The binder covers a mixed surface on RsfS, a bacterial ribosomal silencing factor: a face of beta strands carrying hydrophobic and acidic side chains, a serine-containing loop, and a helical stretch with exposed leucines. The binder is a helical minibinder of 65 residues. All structures and binding outcomes here are computer predictions, and none is measured.

Target sequence: MKGKSPSPLELVKLCCRALDEKKAEDVRVLDVSEQSSITDYLVVATGTSDPHLRALRVELEKAIDASGTRILGMETVQDSGWFVVDLFDVMVHIFSPAVRERYGLENLWKDAIEVSVPKLLAAPKASRPRSPKRVSAARKPVKKRSKK

Starting binder sequence: NMSPEEIMRKASKEARVLAEHNGLDVEKVLEKVRREGEKLFREGRLSIFPMMIVLLMVLVDFINQ

Predicted starting complex, target first:
């Protein structure tokens, strides 16, 4: 087990990658860190059948465990068609198509910033260059309040 | 781990924000959230994760009515 835990955004990325690899549909990410007092990111996706939902759950669990992140909770809501994984800074919600349309859960946070999933997944595609992370370019860090 | 009071405070704050943003009757939403949280507490199940699930189900229920 590695000694370093992923950042919240790295957790989002690994969840999205696992979901994409198992062909989850309509994967969306919302940054709710300024609207929610409970979590920072929501990952929402669709699985097309009960077996597909189960496969997504298994792949997510494997990816999260491999990262060394503790799963705080994982549960199927209302028999089937909706399951939730709680990673503290990230919550993942996976729905069947009918349940997703019925609930529209991601619409509850109207002011959230949507994070581009294609952008997240393109960056780490095995050819990430070893560019220096500390550049002396005059980029001012933006002060941001820590989450509460 | 959060105390039951902290869990309910956070859940109520979240529910208020979401109810206001979605044009729901805030006081009715908060009353339902409180009752469901009390039910979880009596069952020994009040923690952030179950409470989050209940909060979301309550909100969706109000939206679909």
């Amino acid at each position: 087990m590695k000694g370093k835990s992923p950042s919240p955004l790295e957790l989002v990325k690994l969840c999205c990658r696992a979901l994409d690899e198992k062909k989850a549909e309509d994967v969306r990410v919302l940054d709710v860190s300024e609207q929610s007092s409970i979590t920072d990111y929501l990952v929402v996706a669709t699985g097309t059948s009960d077996p597909h939902l189960r496969a997504l759950r298994v792949e997510l669990e494997k990816a999260i465990d491999a990262s060394g992140t503790r799963i705080l909770g994982m549960e199927t809501v209302q028999d089937s068609g909706w399951f939730v994984v709680d990673l503290f800074d990230v919550m993942v919600h996976i729905f069947s198509p009918a349940v997703r349309e019925r609930y529209g859960l991601e619409n509850l946070w109207k002011d959230a910033i949507e994070v581009s999933v294609p952008k997240l997944l393109a960056a780490p595609k095995a050819s990430r260059p070893r560019s220096p992370k500390r550049v002396s370019a005059a980029r001012k860090p933006v002060k941001k309040r820590s989450k509460k | 781990n959060m105390s039951p009071e902290e869990i309910m405070r956070k859940a109520s704050k979240e529910a208020r924000v979401l109810a206001e943003h979605n044009g729901l009757d805030v006081e009715k939403v908060l009353e339902k959230v409180r009752r469901e949280g009390e039910k979880l507490f009596r069952e020994g199940r009040l923690s952030i994760f179950p409470m989050m699930i209940v909060l979301l189900m309550v909100l969706v229920d109000f939206i679909n009515q």

At the start, binder helix 1 meets the target's S36–I38 loop through K10 and E14, and the target's L108–W109 patch through L18 and N22. Binder helix 3 lays hydrophobic side chains, from F49 to I63, across the strands and the helical stretch. Each mutant is compared with the parent sequence, meaning the best design so far.

## Mutant 1: position 21

Next to the parent sequence, the mutant with H to A at position 21 is predicted to bind better. H21, in helix 1, only grazes target K110 and D111, and A21 is just as loosely in touch with target L108 and K110. Binder I53 also loses its contact with target V84. The contacts do not explain the gain, though alanine's preference for helices may contribute. A21 is carried forward.

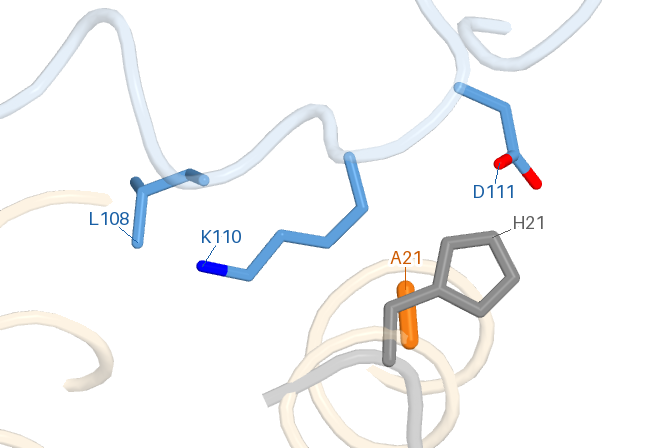
H to A at position 21, with the old side chain gray, the new one orange, and target L108, K110 and D111 blue. In every panel, a dashed line is a polar contact in that particular model; the text goes by what most predictions agree on, which may be fewer bonds.

## Mutant 2: position 18

Carrying L to M at position 18, the binder is expected to bind worse than the parent sequence. L18 in helix 1 rests against target L108 and W109, whereas the mutant cannot be placed reliably on the target. Methionine is also hydrophobic, but its flexible, unbranched chain may fit this patch less well. L18 stays.

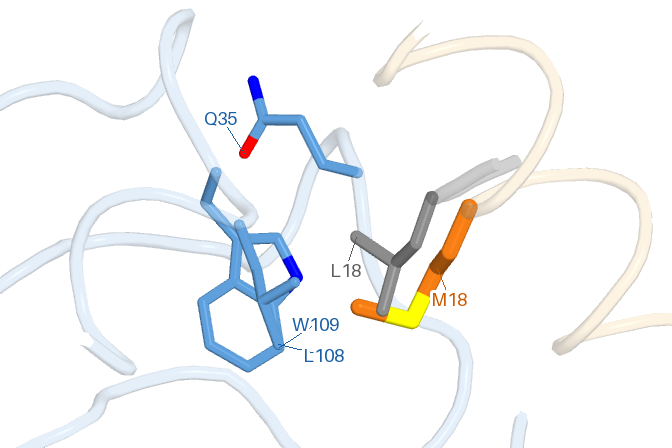
L to M at position 18, with target Q35, L108 and W109.

## Mutant 3: position 48

For I to K at position 48, the predicted call is worse binding. I48 in helix 3 only brushes target R145, and the mutant has no dependable bound arrangement. A positive charge near that arginine, or the loss of a hydrophobic side chain within the binder, could be responsible. The change is dropped.

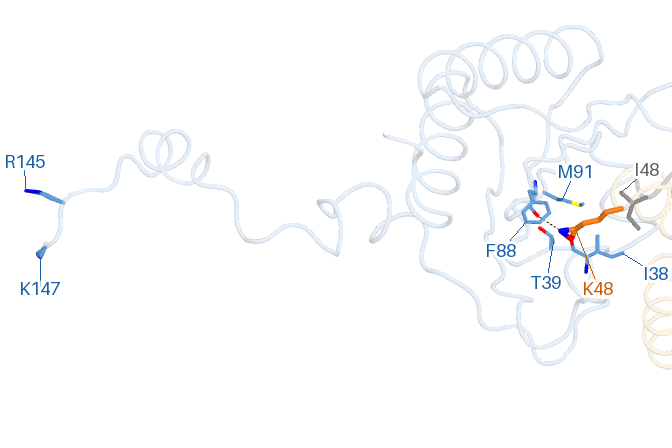
I to K at position 48, with target I38, F88, M91 and R145.

## Mutant 4: position 53

With I to W at position 53, affinity is estimated to be lower than that of the parent sequence. I53 in helix 3 sits against target V77. The tryptophan mutant's placement is uncertain, so its contacts cannot be read, but the large indole may crowd the space between helix and target. I53 is retained.

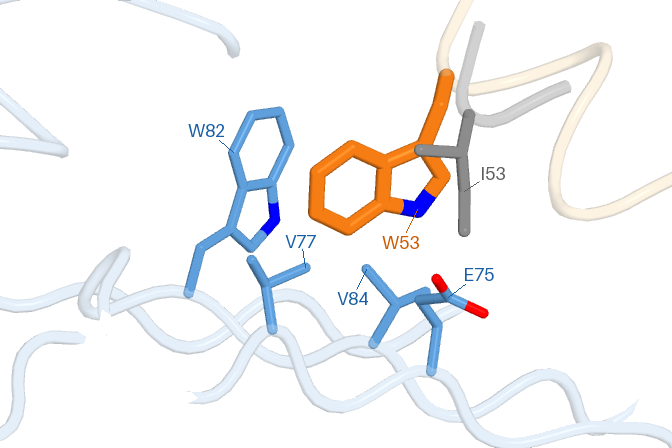
I to W at position 53, with target E75, V77, W82 and V84.

## Mutant 5: position 13

Next to the parent sequence, the mutant with K to N at position 13 is predicted to bind about equally well. K13 in helix 1 leans on target S37, which the shorter asparagine hardly reaches. That contact appears to contribute little, and the parent sequence keeps K13.

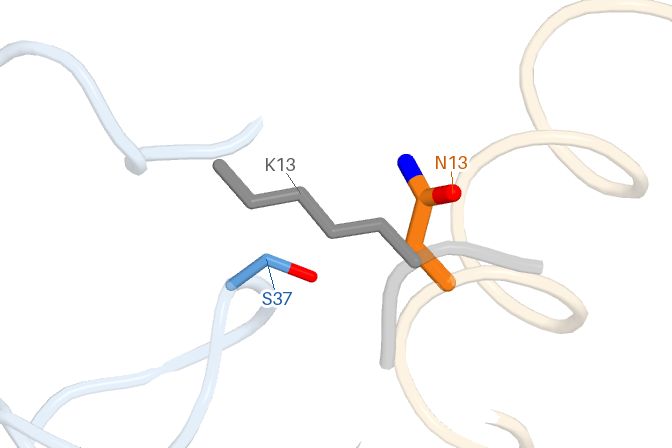
K to N at position 13, with target S37.

## Mutant 6: position 14

Carrying E to W at position 14, the binder is modelled as binding worse than the parent sequence. E14 in helix 1 hydrogen-bonds to target S36 and S37, including the S37 backbone, and lies against S36 and I38. No reliable complex emerges with tryptophan, probably because its bulky ring cannot accept those bonds as a carboxylate does. The change is set aside.

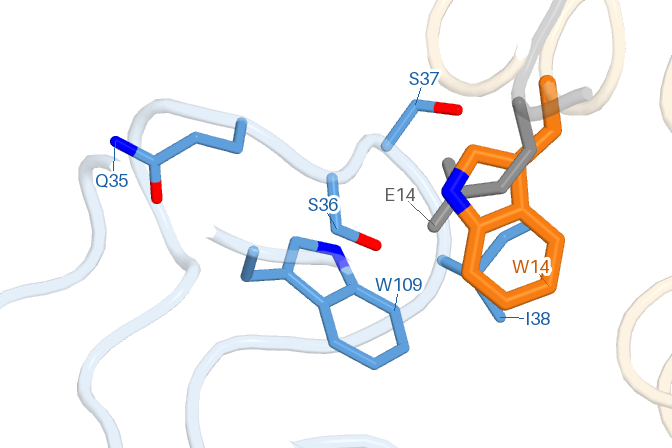
E to W at position 14, with target S36, S37 and I38.

## Mutant 7: position 49

For F to D at position 49, the computed call is far worse binding. F49 in helix 3 spreads over target G73, M74, E75, V84 and D86, while the mutant finds no convincing position. Aspartate would bring a negative charge close to target E75 and D86, so repulsion is a plausible cause. The parent sequence is unchanged.

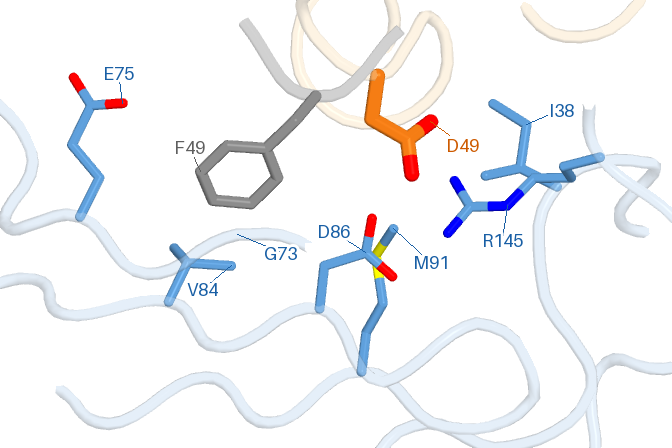
F to D at position 49, laid onto the parent sequence's pose, with target G73, E75, V84 and D86.

## Mutant 8: position 45

With R to Y at position 45, estimated affinity is close to that of the parent sequence. R45, in a binder loop, makes only glancing contact with target E75, and tyrosine makes no lasting contact at all. Neither seems to add much in this setting. R45 remains.

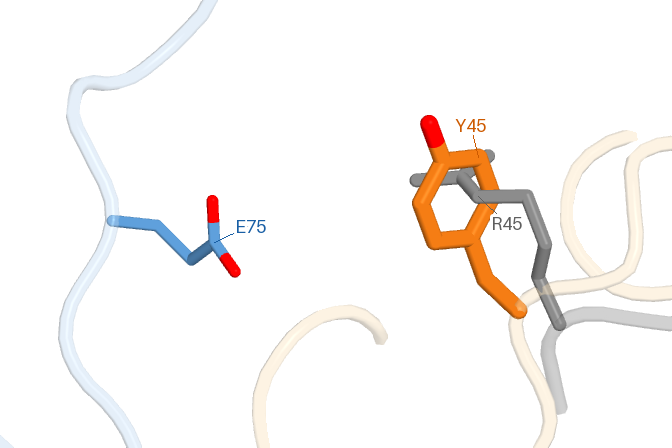
R to Y at position 45, with target E75.

## Mutant 9: position 1

Compared with the parent sequence, the mutant with N to E at position 1 is predicted to bind about as well. The binder's first residue skims target K148 before the change and target K147 after it. Chain ends are often mobile, which may be why an acid near these lysines brings no clear benefit. N1 stays.

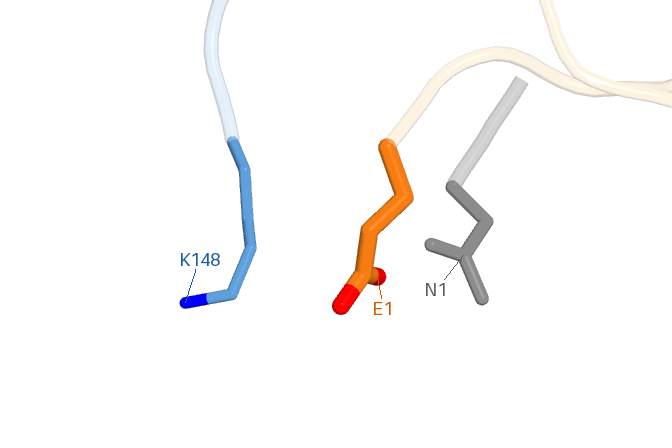
N to E at position 1, with target K148.

## Mutant 10: position 14

Carrying E to D at position 14, the binder is predicted to bind far better than the parent sequence. D14 keeps the hydrogen bonds to target S36, S37 and the S37 backbone, along with the packing against S36 and I38. Elsewhere, binder I53 regains target V84 and binder L56 loses target W109.

Such similar contacts do not account for so large a gain. Aspartate is one methylene shorter than glutamate, and may present the same carboxylate to the loop with better geometry and less flexibility. D14 joins the parent sequence.

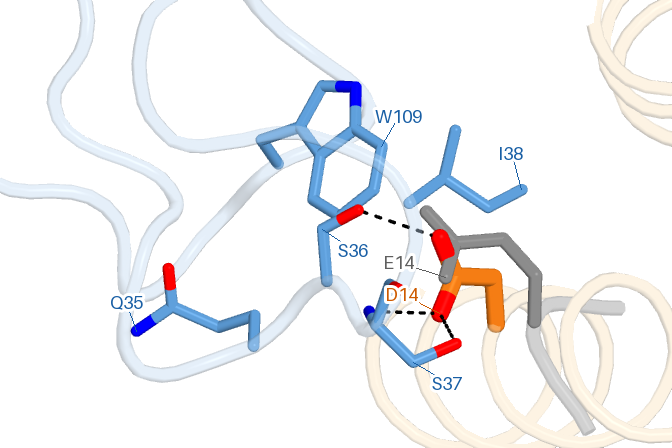
E to D at position 14, with target S36, S37 and I38.

## Mutant 11: position 59

For L to I at position 59, the predicted call is better binding. In the current parent sequence, L59 of helix 3 has no stable target contact, while I59 settles against target L108. Branching closer to the backbone may put hydrophobic surface where that leucine can meet it. The gain comes despite binder N22 losing a hydrogen bond to target K110. I59 is carried forward.

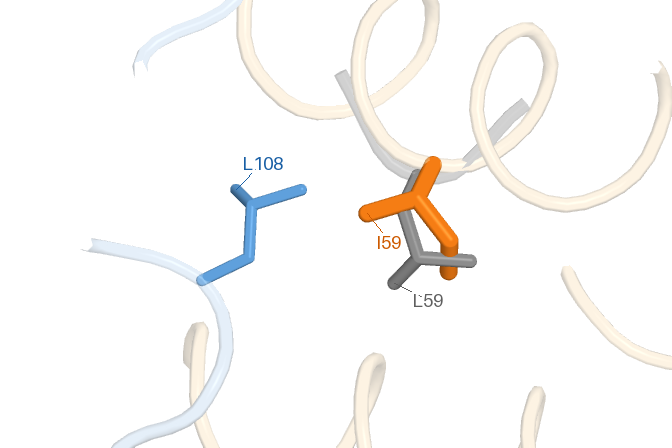
L to I at position 59, with target L108.

## Mutant 12: position 22

With N to T at position 22, affinity is estimated to be far lower than that of the parent sequence. N22 in helix 1 both touches target L108 and hydrogen-bonds to its backbone. T22 keeps the packing but loses the bond, probably because its hydroxyl lacks the amide's reach. Binder V60 also gains target R102, and binder K10 stops packing against target S37. The missing hydrogen bond is the likeliest cause of the drop, and N22 stays.

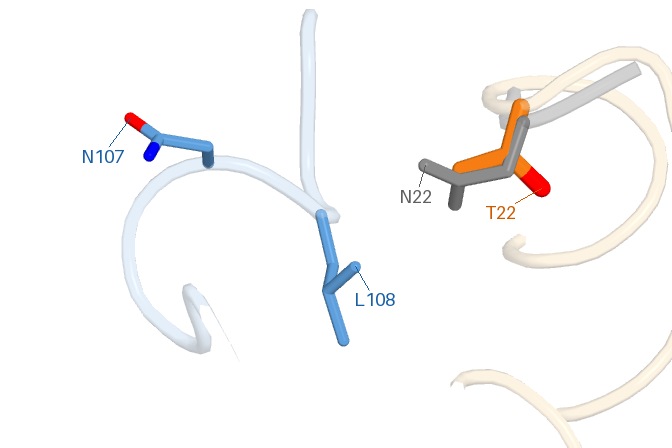
N to T at position 22, with target N107 and L108.

## Mutant 13: position 53

Next to the parent sequence, the mutant with I to R at position 53 is expected to bind worse. Arginine keeps isoleucine's contact with target V77 and adds target W82. Binder V17 picks up target Q35, but packing is lost between binder N22 and target L108, and between binder F49 and target M74. Taken with the tryptophan result, this suggests that the site prefers a compact hydrophobic residue. I53 is kept.

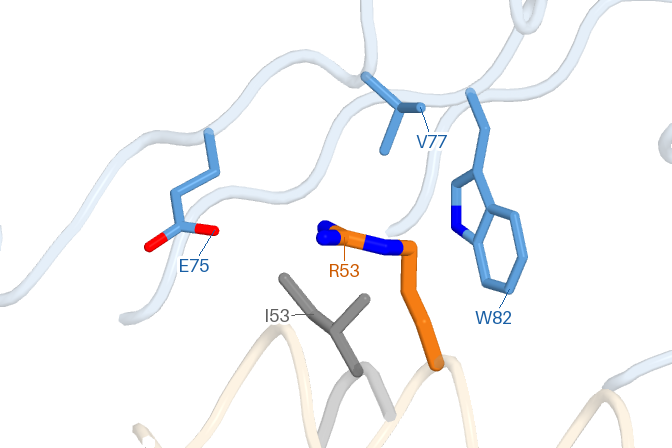
I to R at position 53, with target E75, V77 and W82.

## Mutant 14: position 22

Carrying N to F at position 22, the binder is predicted to bind far worse than the parent sequence. The mutant yields no trustworthy complex. A phenyl ring cannot reproduce asparagine's hydrogen bond to the backbone of target L108, so both replacements at this position point to that bond as important. N22 stays again.

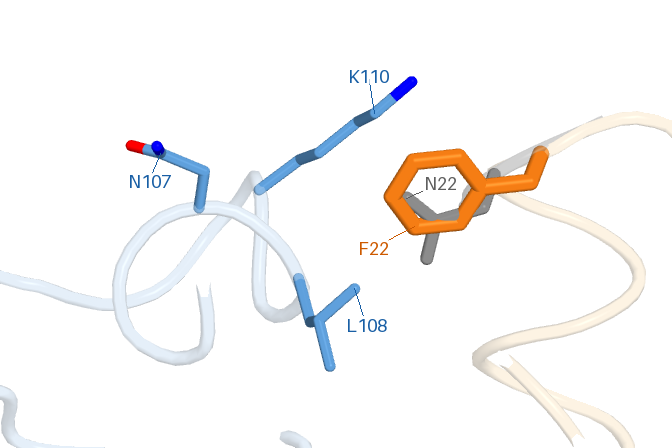
N to F at position 22, with target N107, L108 and K110.

## Mutant 15: position 49

For F to A at position 49, the computed call is better binding. The ring's broad contact with target G73, M74, E75, V84 and D86 shrinks to a light touch on the last three. Meanwhile, binder R45 forms a salt bridge with target E75, and binder P50 and I53 also close in on E75. Packing is lost between binder N22 and target L108, and between binder I48 and target I38.

Removing the ring may give its neighbors access to target E75. This also suggests that aspartate's penalty here comes from its charge more than its small size. A49 is carried forward.

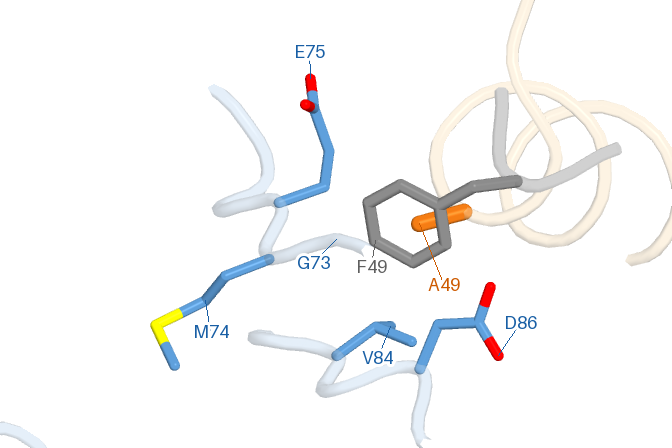
F to A at position 49, with target G73, M74, E75, V84 and D86.

## Mutant 16: position 6

With E to Y at position 6, estimated affinity is close to that of the parent sequence. Neither side chain at this helix 1 position engages the target consistently. Binder K10 gains packing against target I38 and loses a hydrogen bond to the backbone of target S37, with no clear net effect. E6 remains.

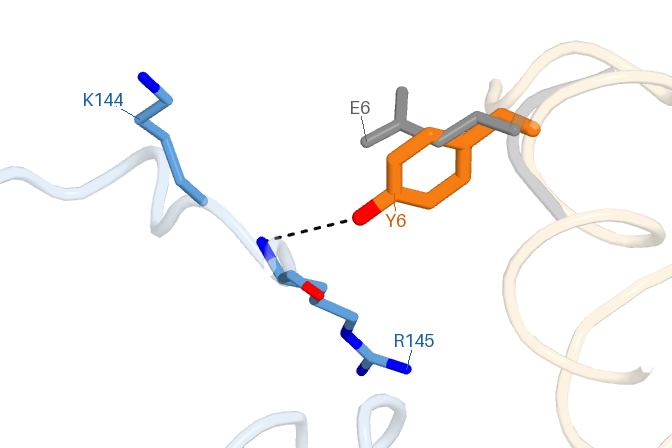
E to Y at position 6, with target K144 and R145.

## Mutant 17: position 18

Next to the parent sequence, the mutant with L to P at position 18 is predicted to bind worse. Proline still meets target L108 and W109, but other helix 1 contacts give way. The backbone of binder K10 loses its hydrogen bond to target S37, binder K13 stops packing on that serine, and binder N22 loses its bond to the target L108 backbone. Proline lacks a backbone NH and probably distorts the helix. L18 is retained.

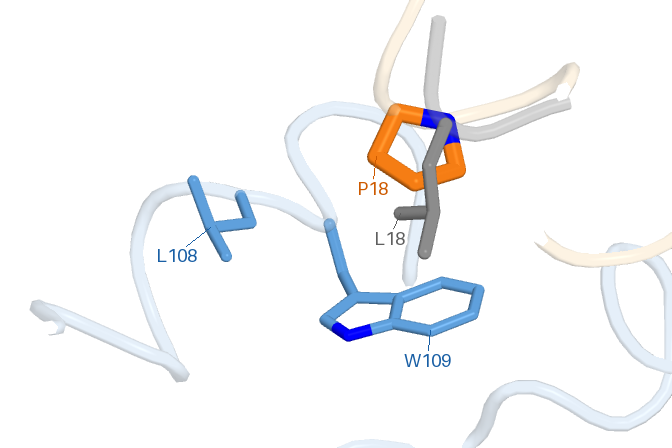
L to P at position 18, with target L108 and W109.

## The resulting design

The best design combines H to A at position 21, E to D at position 14, L to I at position 59 and F to A at position 49. It is predicted to bind far better than the start, and its interface is modelled with confidence.

Final binder sequence: NMSPEEIMRKASKDARVLAEANGLDVEKVLEKVRREGEKLFREGRLSIAPMMIVLLMVIVDFINQ

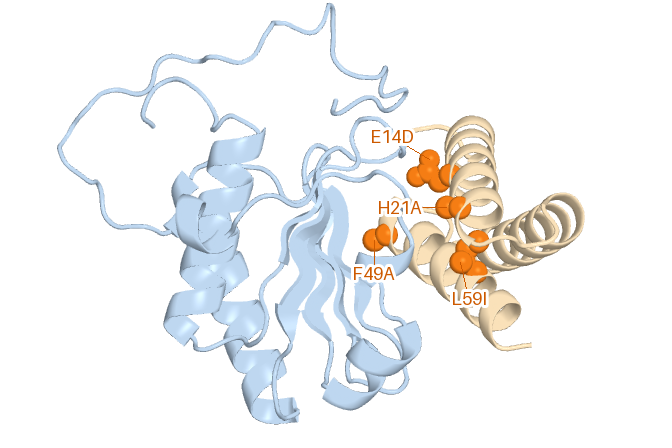
The whole final complex, with the target pale blue, the binder pale orange, and side chains that differ from the start as orange spheres.

## What the predictions favor

On binder helix 1, the predictions favor two polar anchors with a leucine between them. Position 14 does best with a short carboxylate for target S36 and S37, position 18 with leucine against target L108 and W109, and position 22 with an amide that reaches the target L108 backbone. Alanine is preferred to histidine at position 21.

On helix 3, they favor hydrophobic side chains of modest size: isoleucine at 53 against target V77, W82 and V84, and isoleucine at 59 against target L108. Binder M52, L56, M57 and V60 complete this face, though no mutant tests them. A small, uncharged residue at 49 appears to let binder R45 pair with target E75. The changes tried at positions 1, 6 and 13 make little difference.

The predictions argue against an acid at 49, lysine at 48, long or bulky replacements at 53, tryptophan at 14, methionine or proline at 18, and side chains at 22 that give up the hydrogen bond to the target backbone.